# Designing a helical minibinder against XerC

The target site on the tyrosine recombinase XerC from Mobiluncus curtisii poses a mixed chemical problem. Arginines, lysines and histidines lie alongside nonpolar helical surface, so a binder has to accommodate charged and hydrophobic groups within a short distance of each other. The starting design is a 63-residue minibinder that lays its second helix across this site.

Target sequence: MITRAIHQALAANDHRLELLIRFGAYLGLRCAEIARVHARDWDGELLIVHGKGGKRRALPVADPTLKMALNTATGYLFPGGTEGHLSPGHVSKLLSRGLPDGITGHMLRHRFGTKGYEATRDLLAVGAALGHSKPETTQRYIRLPSDAIVAVVSGASS

Starting binder: SEIISDLEEIIADLSELIDQLAKIMNRVGPDEDDVFETLEEIIDELDFTIFLLKELIEEEENQ

Predicted complex (target, then binder):
Amino acid sequence: MITRAIHQALAANDHRLELLIRFGAYLGLRCAEIARVHARDWDGELLIVHGKGGKRRALPVADPTLKMALNTATGYLFPGGTEGHLSPGHVSKLLSRGLPDGITGHMLRHRFGTKGYEATRDLLAVGAALGHSKPETTQRYIRLPSDAIVAVVSGASS
Amino acid sequence: SEIISDLEEIIADLSELIDQLAKIMNRVGPDEDDVFETLEEIIDELDFTIFLLKELIEEEENQ
Repeated sequence: MITRAIHQALAANDHRLELLIRFGAYLGLRCAEIARVHARDWDGELLIVHGKGGKRRALPVADPTLKMALNTATGYLFPGGTEGHLSPGHVSKLLSRGLPDGITGHMLRHRFGTKGYEATRDLLAVGAALGHSKPETTQRYIRLPSDAIVAVVSGASS
Repeated sequence: SEIISDLEEIIADLSELIDQLAKIMNRVGPDEDDVFETLEEIIDELDFTIFLLKELIEEEENQ
């Protein structure tokens, strides 16, 4: 599915769309995070991803196409708009229009999380890679014994 | 089991809510980046909750 979408973007000479897809699928970035990707946040090995509320995380970049784009960029990877880069909504619309029927940007990120979890079975690491909002909350769920989970479900039912 | 079936129904309901939020997000104007980003984060929270529920179902099936 993702490989086909990338090949279709390349066949259309839409290199911007190719990179948007790769950032969502292979790094798990939100549309807002993709919009803000800037060369200053890349050190040759790690990309600093800037999330909502000043949250930051460092992600390794394994994909050669993304590495090449980051290595050659001098500013925002997706320039435009009044802020110097595409708006998050514009990124989302470009992805929705360029992906197969009904596939959206958040689904690429869901795919990244699913593949990361299948590979590691480490929900804390997946949450950290996704920049999920509350590491303590995530750690709590992962470390819960079965009794605690039963208690949550039971409490919601009473 | 009834617990697994109930959890699967909860996952279906969460997926429906995500679809509804995505439709709302589609209607957010170009000057409302903060609203868009907030909706995107809410969808992330719901999607991560689905991951947790699927893990729980898997553990129950193995016991």

All structures and binding effects described here are computed, and none has been measured. Each mutant is built on the current lead, the best design up to that point, and compared with it. Replacements always refer to the binder.

## The polar face of helix 2

The first mutant is E40H/D47N. Binder E40 rests against target R30 and C31 and hydrogen bonds to the backbone of target C31 and A32, while binder D47 hydrogen bonds to target H110. The mutant is predicted to bind far worse and is dropped. It yields no reliable pose, so its contacts cannot be read. Removing two carboxylates from a basic site is a plausible cause, though their shares cannot be separated.

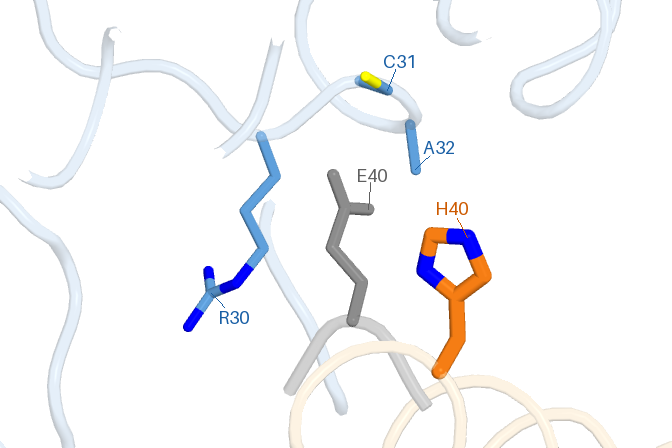
E40H beside target R30, C31 and A32, with the old side chain gray, the new one orange and target residues blue, as in all close-ups. These views use one predicted model apiece and draw its polar contacts as dashes; the description keeps to bonds found in a majority of the models.

In D33N/T38S, the original aspartate lies against target P88 and the threonine only grazes target K52. Predicted affinity is essentially unchanged, and the starting design remains the lead. Binder N33 keeps the proline contact, and S38 hydrogen bonds to target K52 as binder E37 loses touch with that lysine. These may be equivalent arrangements.

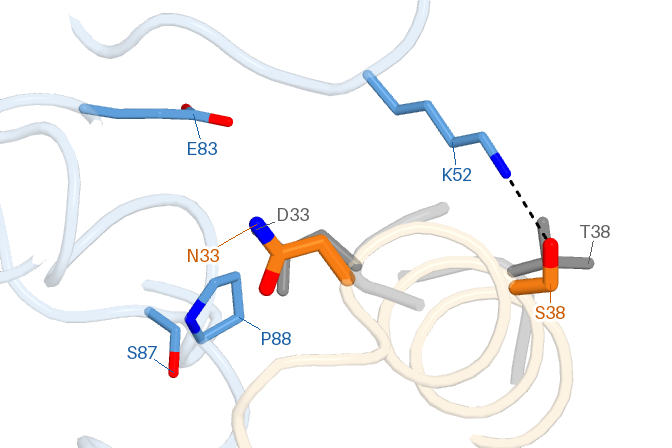
D33N/T38S with target K52, E83, S87 and P88.

E45D shortens a glutamate that hydrogen bonds to target S133. It performs about as well as the lead in silico and is not kept. The aspartate bonds to target H132 instead, as does binder D44, suggesting that this target loop offers interchangeable partners.

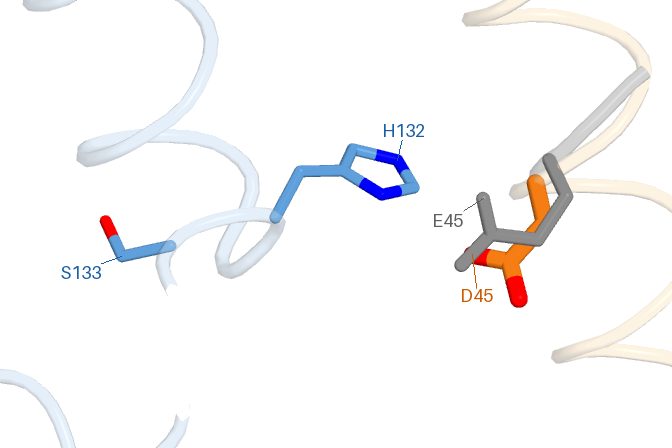
E45D with target H132 and S133.

## Helix 2 and the surface around target L123

P30E/F48W replaces a loop proline that brushes target S87 and a phenylalanine that contacts target L123, G127, H132 and T138. The pair is predicted to strengthen binding and becomes the current lead. Binder W48 gives up target T138 but adds V126 and L130, while E30 only skims target S87 and K93. Fuller coverage of the hydrophobic patch by the larger ring is the likelier explanation, although neither replacement is tested alone.

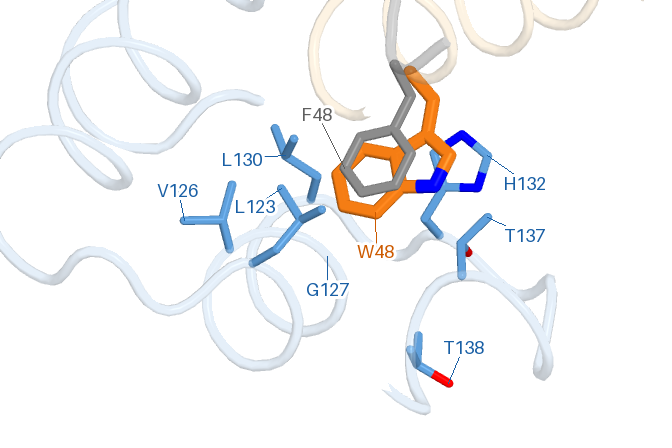
F48W among target L123, V126, G127, L130, H132, T137 and T138.

Next comes E37D/D47S/L56M. Binder E37 touches target A32 and forms a salt bridge with target R36, D47 hydrogen bonds to target H110, and L56 has no consistent partner. This mutant underperforms in silico and is set aside. The shorter D37 loses the salt bridge, S47 loses the hydrogen bond, and M56 still finds no partner. Binder E40 also loses its bond to the backbone of target A32. New contacts with target K52 and K93 apparently fail to compensate for the reduced reach at positions 37 and 47.

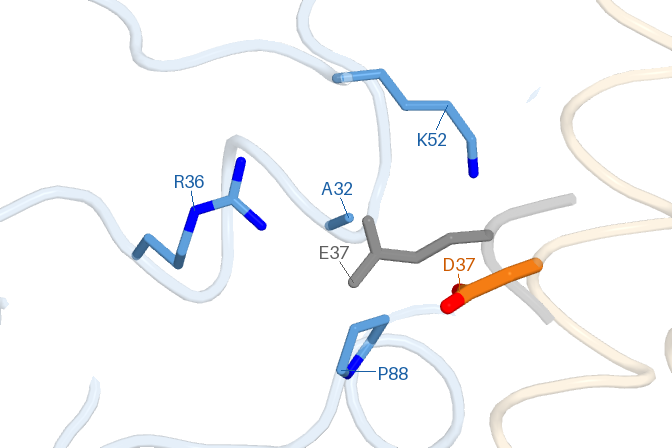
E37D with target A32, R36, K52 and P88.

E55Y changes a glutamate that lies against target Y117. Predicted affinity increases, and the mutant takes over as the lead. The tyrosine contacts both target Y117 and L123, while binder F51 gains target V126 and binder E58 gains a hydrogen bond to target Y117. An aromatic ring probably suits this largely nonpolar surface better than a carboxylate, extending the cluster formed by binder W48 and F51.

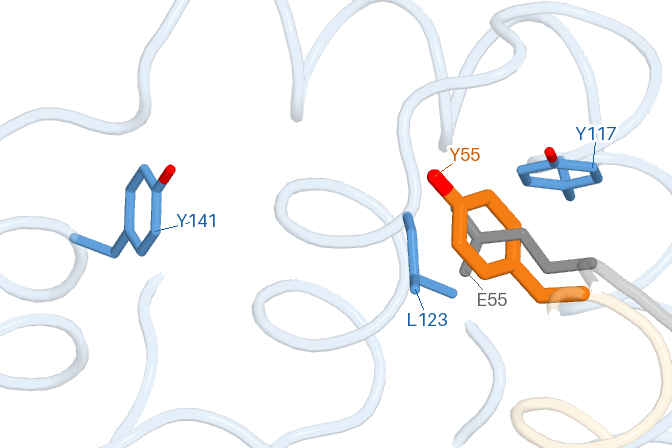
E55Y with target Y117, L123 and Y141.

F51W enlarges a ring seated against target G113, Y117, L123 and V126. The result is expected to be a weaker binder, so phenylalanine stays. The tryptophan retains target G113 and Y117 but trades L123 and V126 for H110. The bulkier indole may fit less well against the target helix at G113.

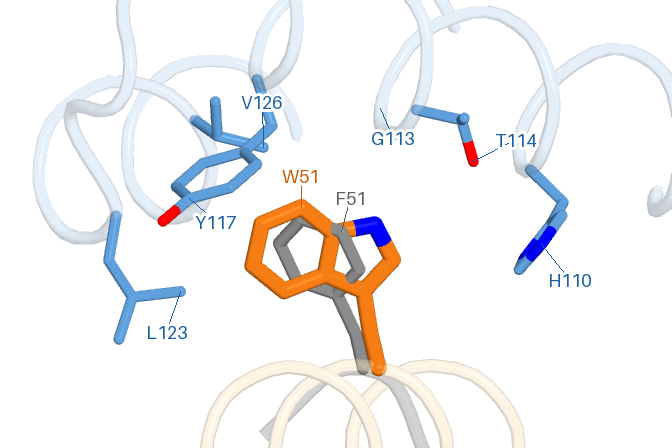
F51W with target H110, G113, T114, Y117, L123 and V126.

W48H replaces the ring that covers target L123, G127, L130 and H132 in the current lead. Predicted affinity decreases sharply, and tryptophan is retained. Histidine keeps only the contact with target H132. Smaller and more polar, it presumably leaves the hydrophobic patch uncovered, which points to position 48 as a major anchor.

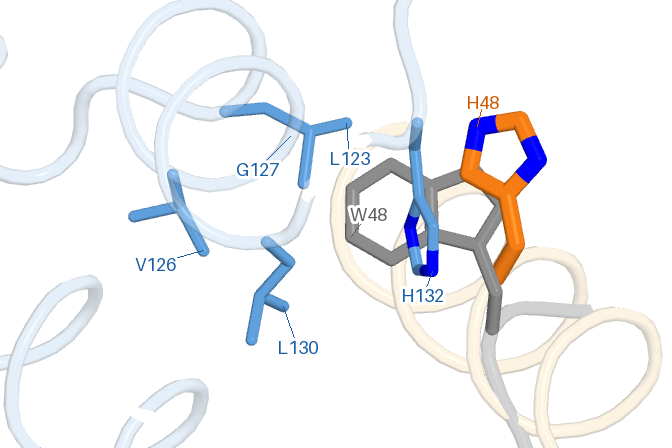
W48H with target L123, V126, G127, L130 and H132.

## The loop region and the ends of the interface

E30Y/E58K alters both ends of the interface. Binder E30 now rests on target H90, while E58 hydrogen bonds to target Y117 and forms a salt bridge with target R121. The mutant is predicted to bind worse and is discarded. Y30 lies against target K93, and K58 puts a positive charge near target R121. Turning attraction into repulsion is a likely cost, but the loop replacement could also be responsible.

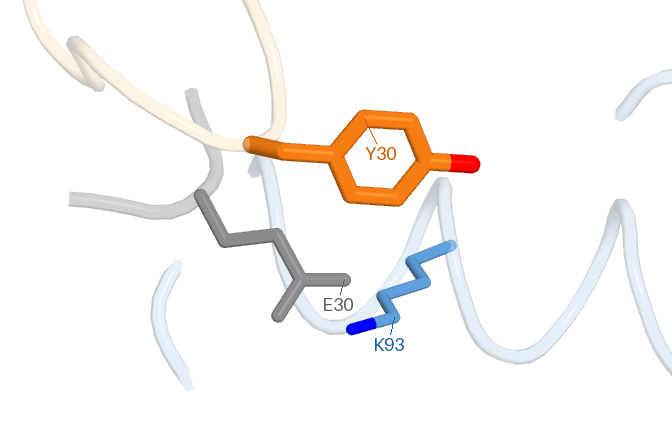
E30Y near target K93, with the old binder laid onto the new pose.

E30Y alone replaces the same glutamate beside target H90. It is predicted to weaken binding, leaving the lead unchanged. The tyrosine has no lasting target contact, helix 1 picks up target S96, M107 and H110, and binder E58 loses its hydrogen bond to target Y117. This pattern suggests a shifted pose. Because E30Y is unfavorable by itself, the previous loss cannot be assigned to E58K.

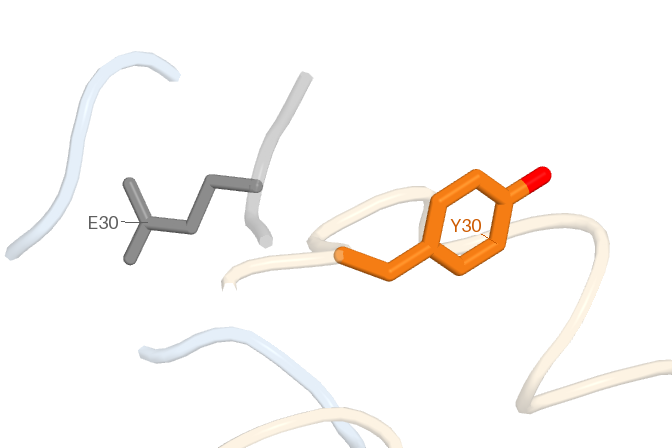
E30Y with the old binder laid onto the new pose and no target residue close enough to be drawn.

N26K changes a helix 1 asparagine in marginal contact with target K93. The mutant is expected to bind about as well as the lead and is not adopted. The lysine merely grazes target S96, consistent with a peripheral position. Binder F51 loses target V126 at no evident cost.

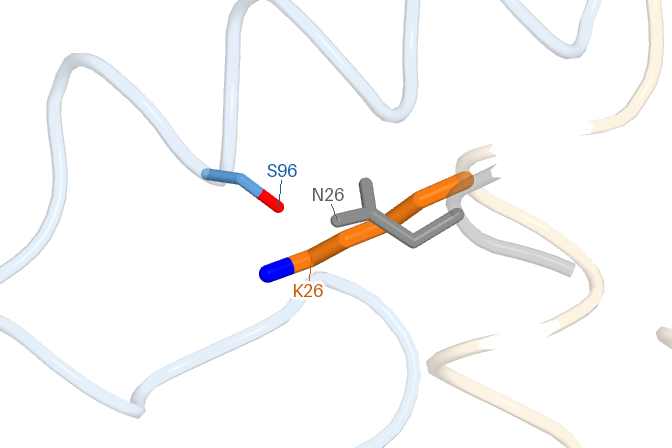
N26K near target S96.

E30D shortens the loop glutamate that contacts target H90. Predicted affinity holds steady, and E30 stays. The aspartate forms a salt bridge with target K93, while binder F51 again loses target V126. Either acid seems to suit this basic corner better than tyrosine does.

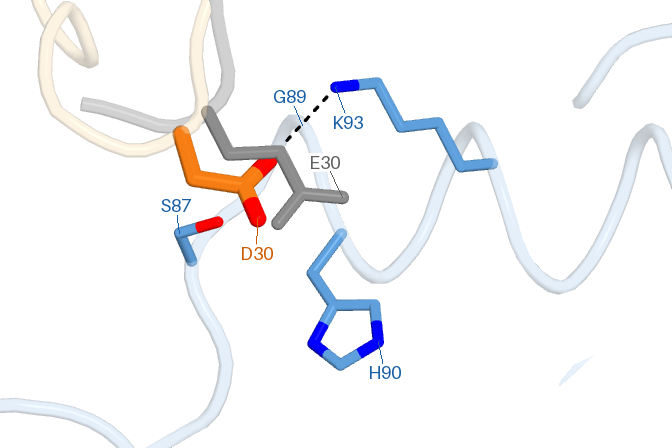
E30D with target S87, G89, H90 and K93.

## Side chains facing the target helices

F36K/F51R replaces two phenylalanines. Binder F36 nestles against target C31, P88, G89 and S92, and F51 against target G113, Y117, L123 and V126. The mutant underperforms by a wide margin in silico and is dropped. K36 retains only a glancing contact with target G89. R51 hydrogen bonds to target H110 and T114 and still touches G113, but loses the other partners. The new bonds probably cannot repay the lost aromatic packing and the added positive charge near a basic surface, though neither replacement is isolated.

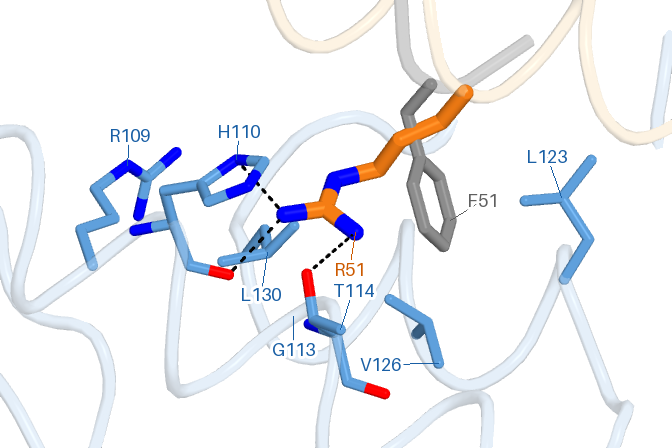
F51R with target R109, H110, G113, T114, L123, V126 and L130.

In A22L/T38A/L52Q, the original alanine just reaches target H106, the threonine hydrogen bonds to target K52, and the leucine contacts target L123. This combination outperforms the lead in silico and replaces it. Binder L22 sits against target H106, which gains binder D47 and loses I18. A38 has no steady partner, and Q52 only brushes target L123. Binder F51 exchanges target Y117 and L123 for H110 and T114. Better packing around target H106 may explain the gain, but no single replacement can be credited.

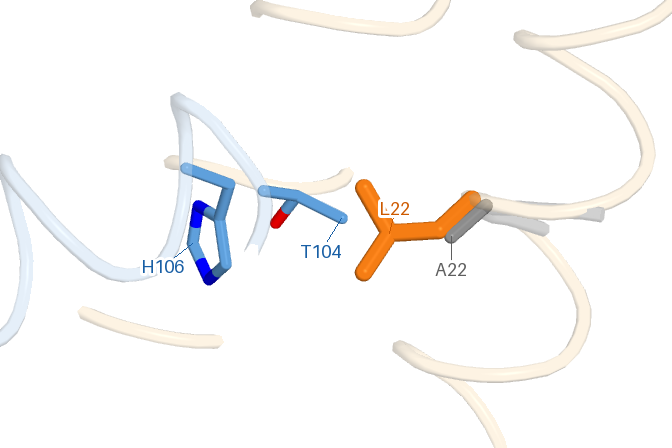
A22L with target T104 and H106.

D33N/K54E changes an aspartate that rests on target P88 near the like-charged target E83, and a lysine that grazes target H110. No appreciable change in binding is predicted, so the lead stands. Binder N33 keeps the proline contact without the charge conflict, and E54 has no stable partner. That repulsion may therefore be minor.

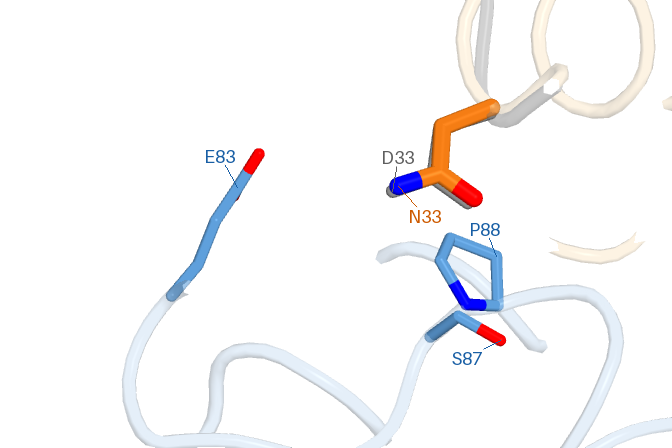
D33N with target E83, S87 and P88.

N26D/I43L/E45L replaces an isoleucine set against target H106, along with an asparagine and a glutamate that lightly touch target K93 and H132, respectively. It is expected to be a weaker binder and is not carried forward. Each new residue keeps its predecessor's partner, but binder L22 loses target H106 and binder F36 loses target C31. Altered branching at position 43 might disturb the neighboring packing, but the contacts do not single out a cause.

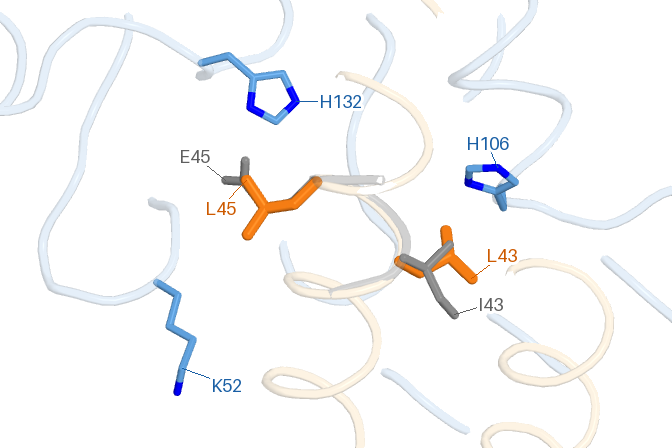
I43L/E45L with target K52, H106 and H132.

## The complete interface

The best design overall carries A22L/P30E/T38A/F48W/L52Q/E55Y. It is predicted to bind far better than the starting design, and its interface is modelled with confidence.

Final binder: SEIISDLEEIIADLSELIDQLLKIMNRVGEDEDDVFEALEEIIDELDWTIFQLKYLIEEEENQ

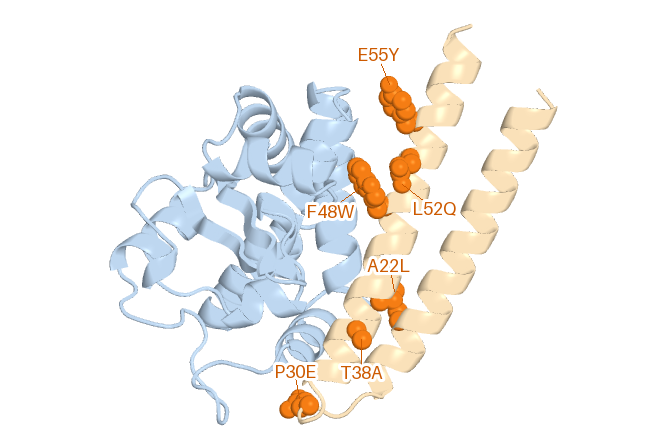
The whole final complex, with the target pale blue, the binder pale orange and side chains that differ from the start shown as orange spheres.

The predictions favor an aromatic cluster on helix 2, with each ring matched to its position. Binder W48 covers the patch formed by target L123, V126, G127 and L130, F51 fits against target G113, and Y55 spans target Y117 and L123. Single replacements support tryptophan over histidine at 48, phenylalanine over tryptophan at 51, and tyrosine over glutamate at 55. Evidence from combined replacements also supports keeping binder F36 against target P88, and L22 and I43 against target H106.

Around these side chains, the predictions favor acids that reach the target's polar groups. Binder E37 pairs with target R36, E40 with the backbone of target C31 and A32, D47 with target H110, and E58 with target R121. Binder D44 bridges target R30 and R109, though it is never varied. Position 30 accepts either acid, and positions 26, 33, 38, 45 and 54 tolerate at least some changes. The computed results argue against tyrosine at 30 and, less directly, against shortening or neutralizing the acids at 37, 40 and 47 or placing positive charge at 36, 51 or 58.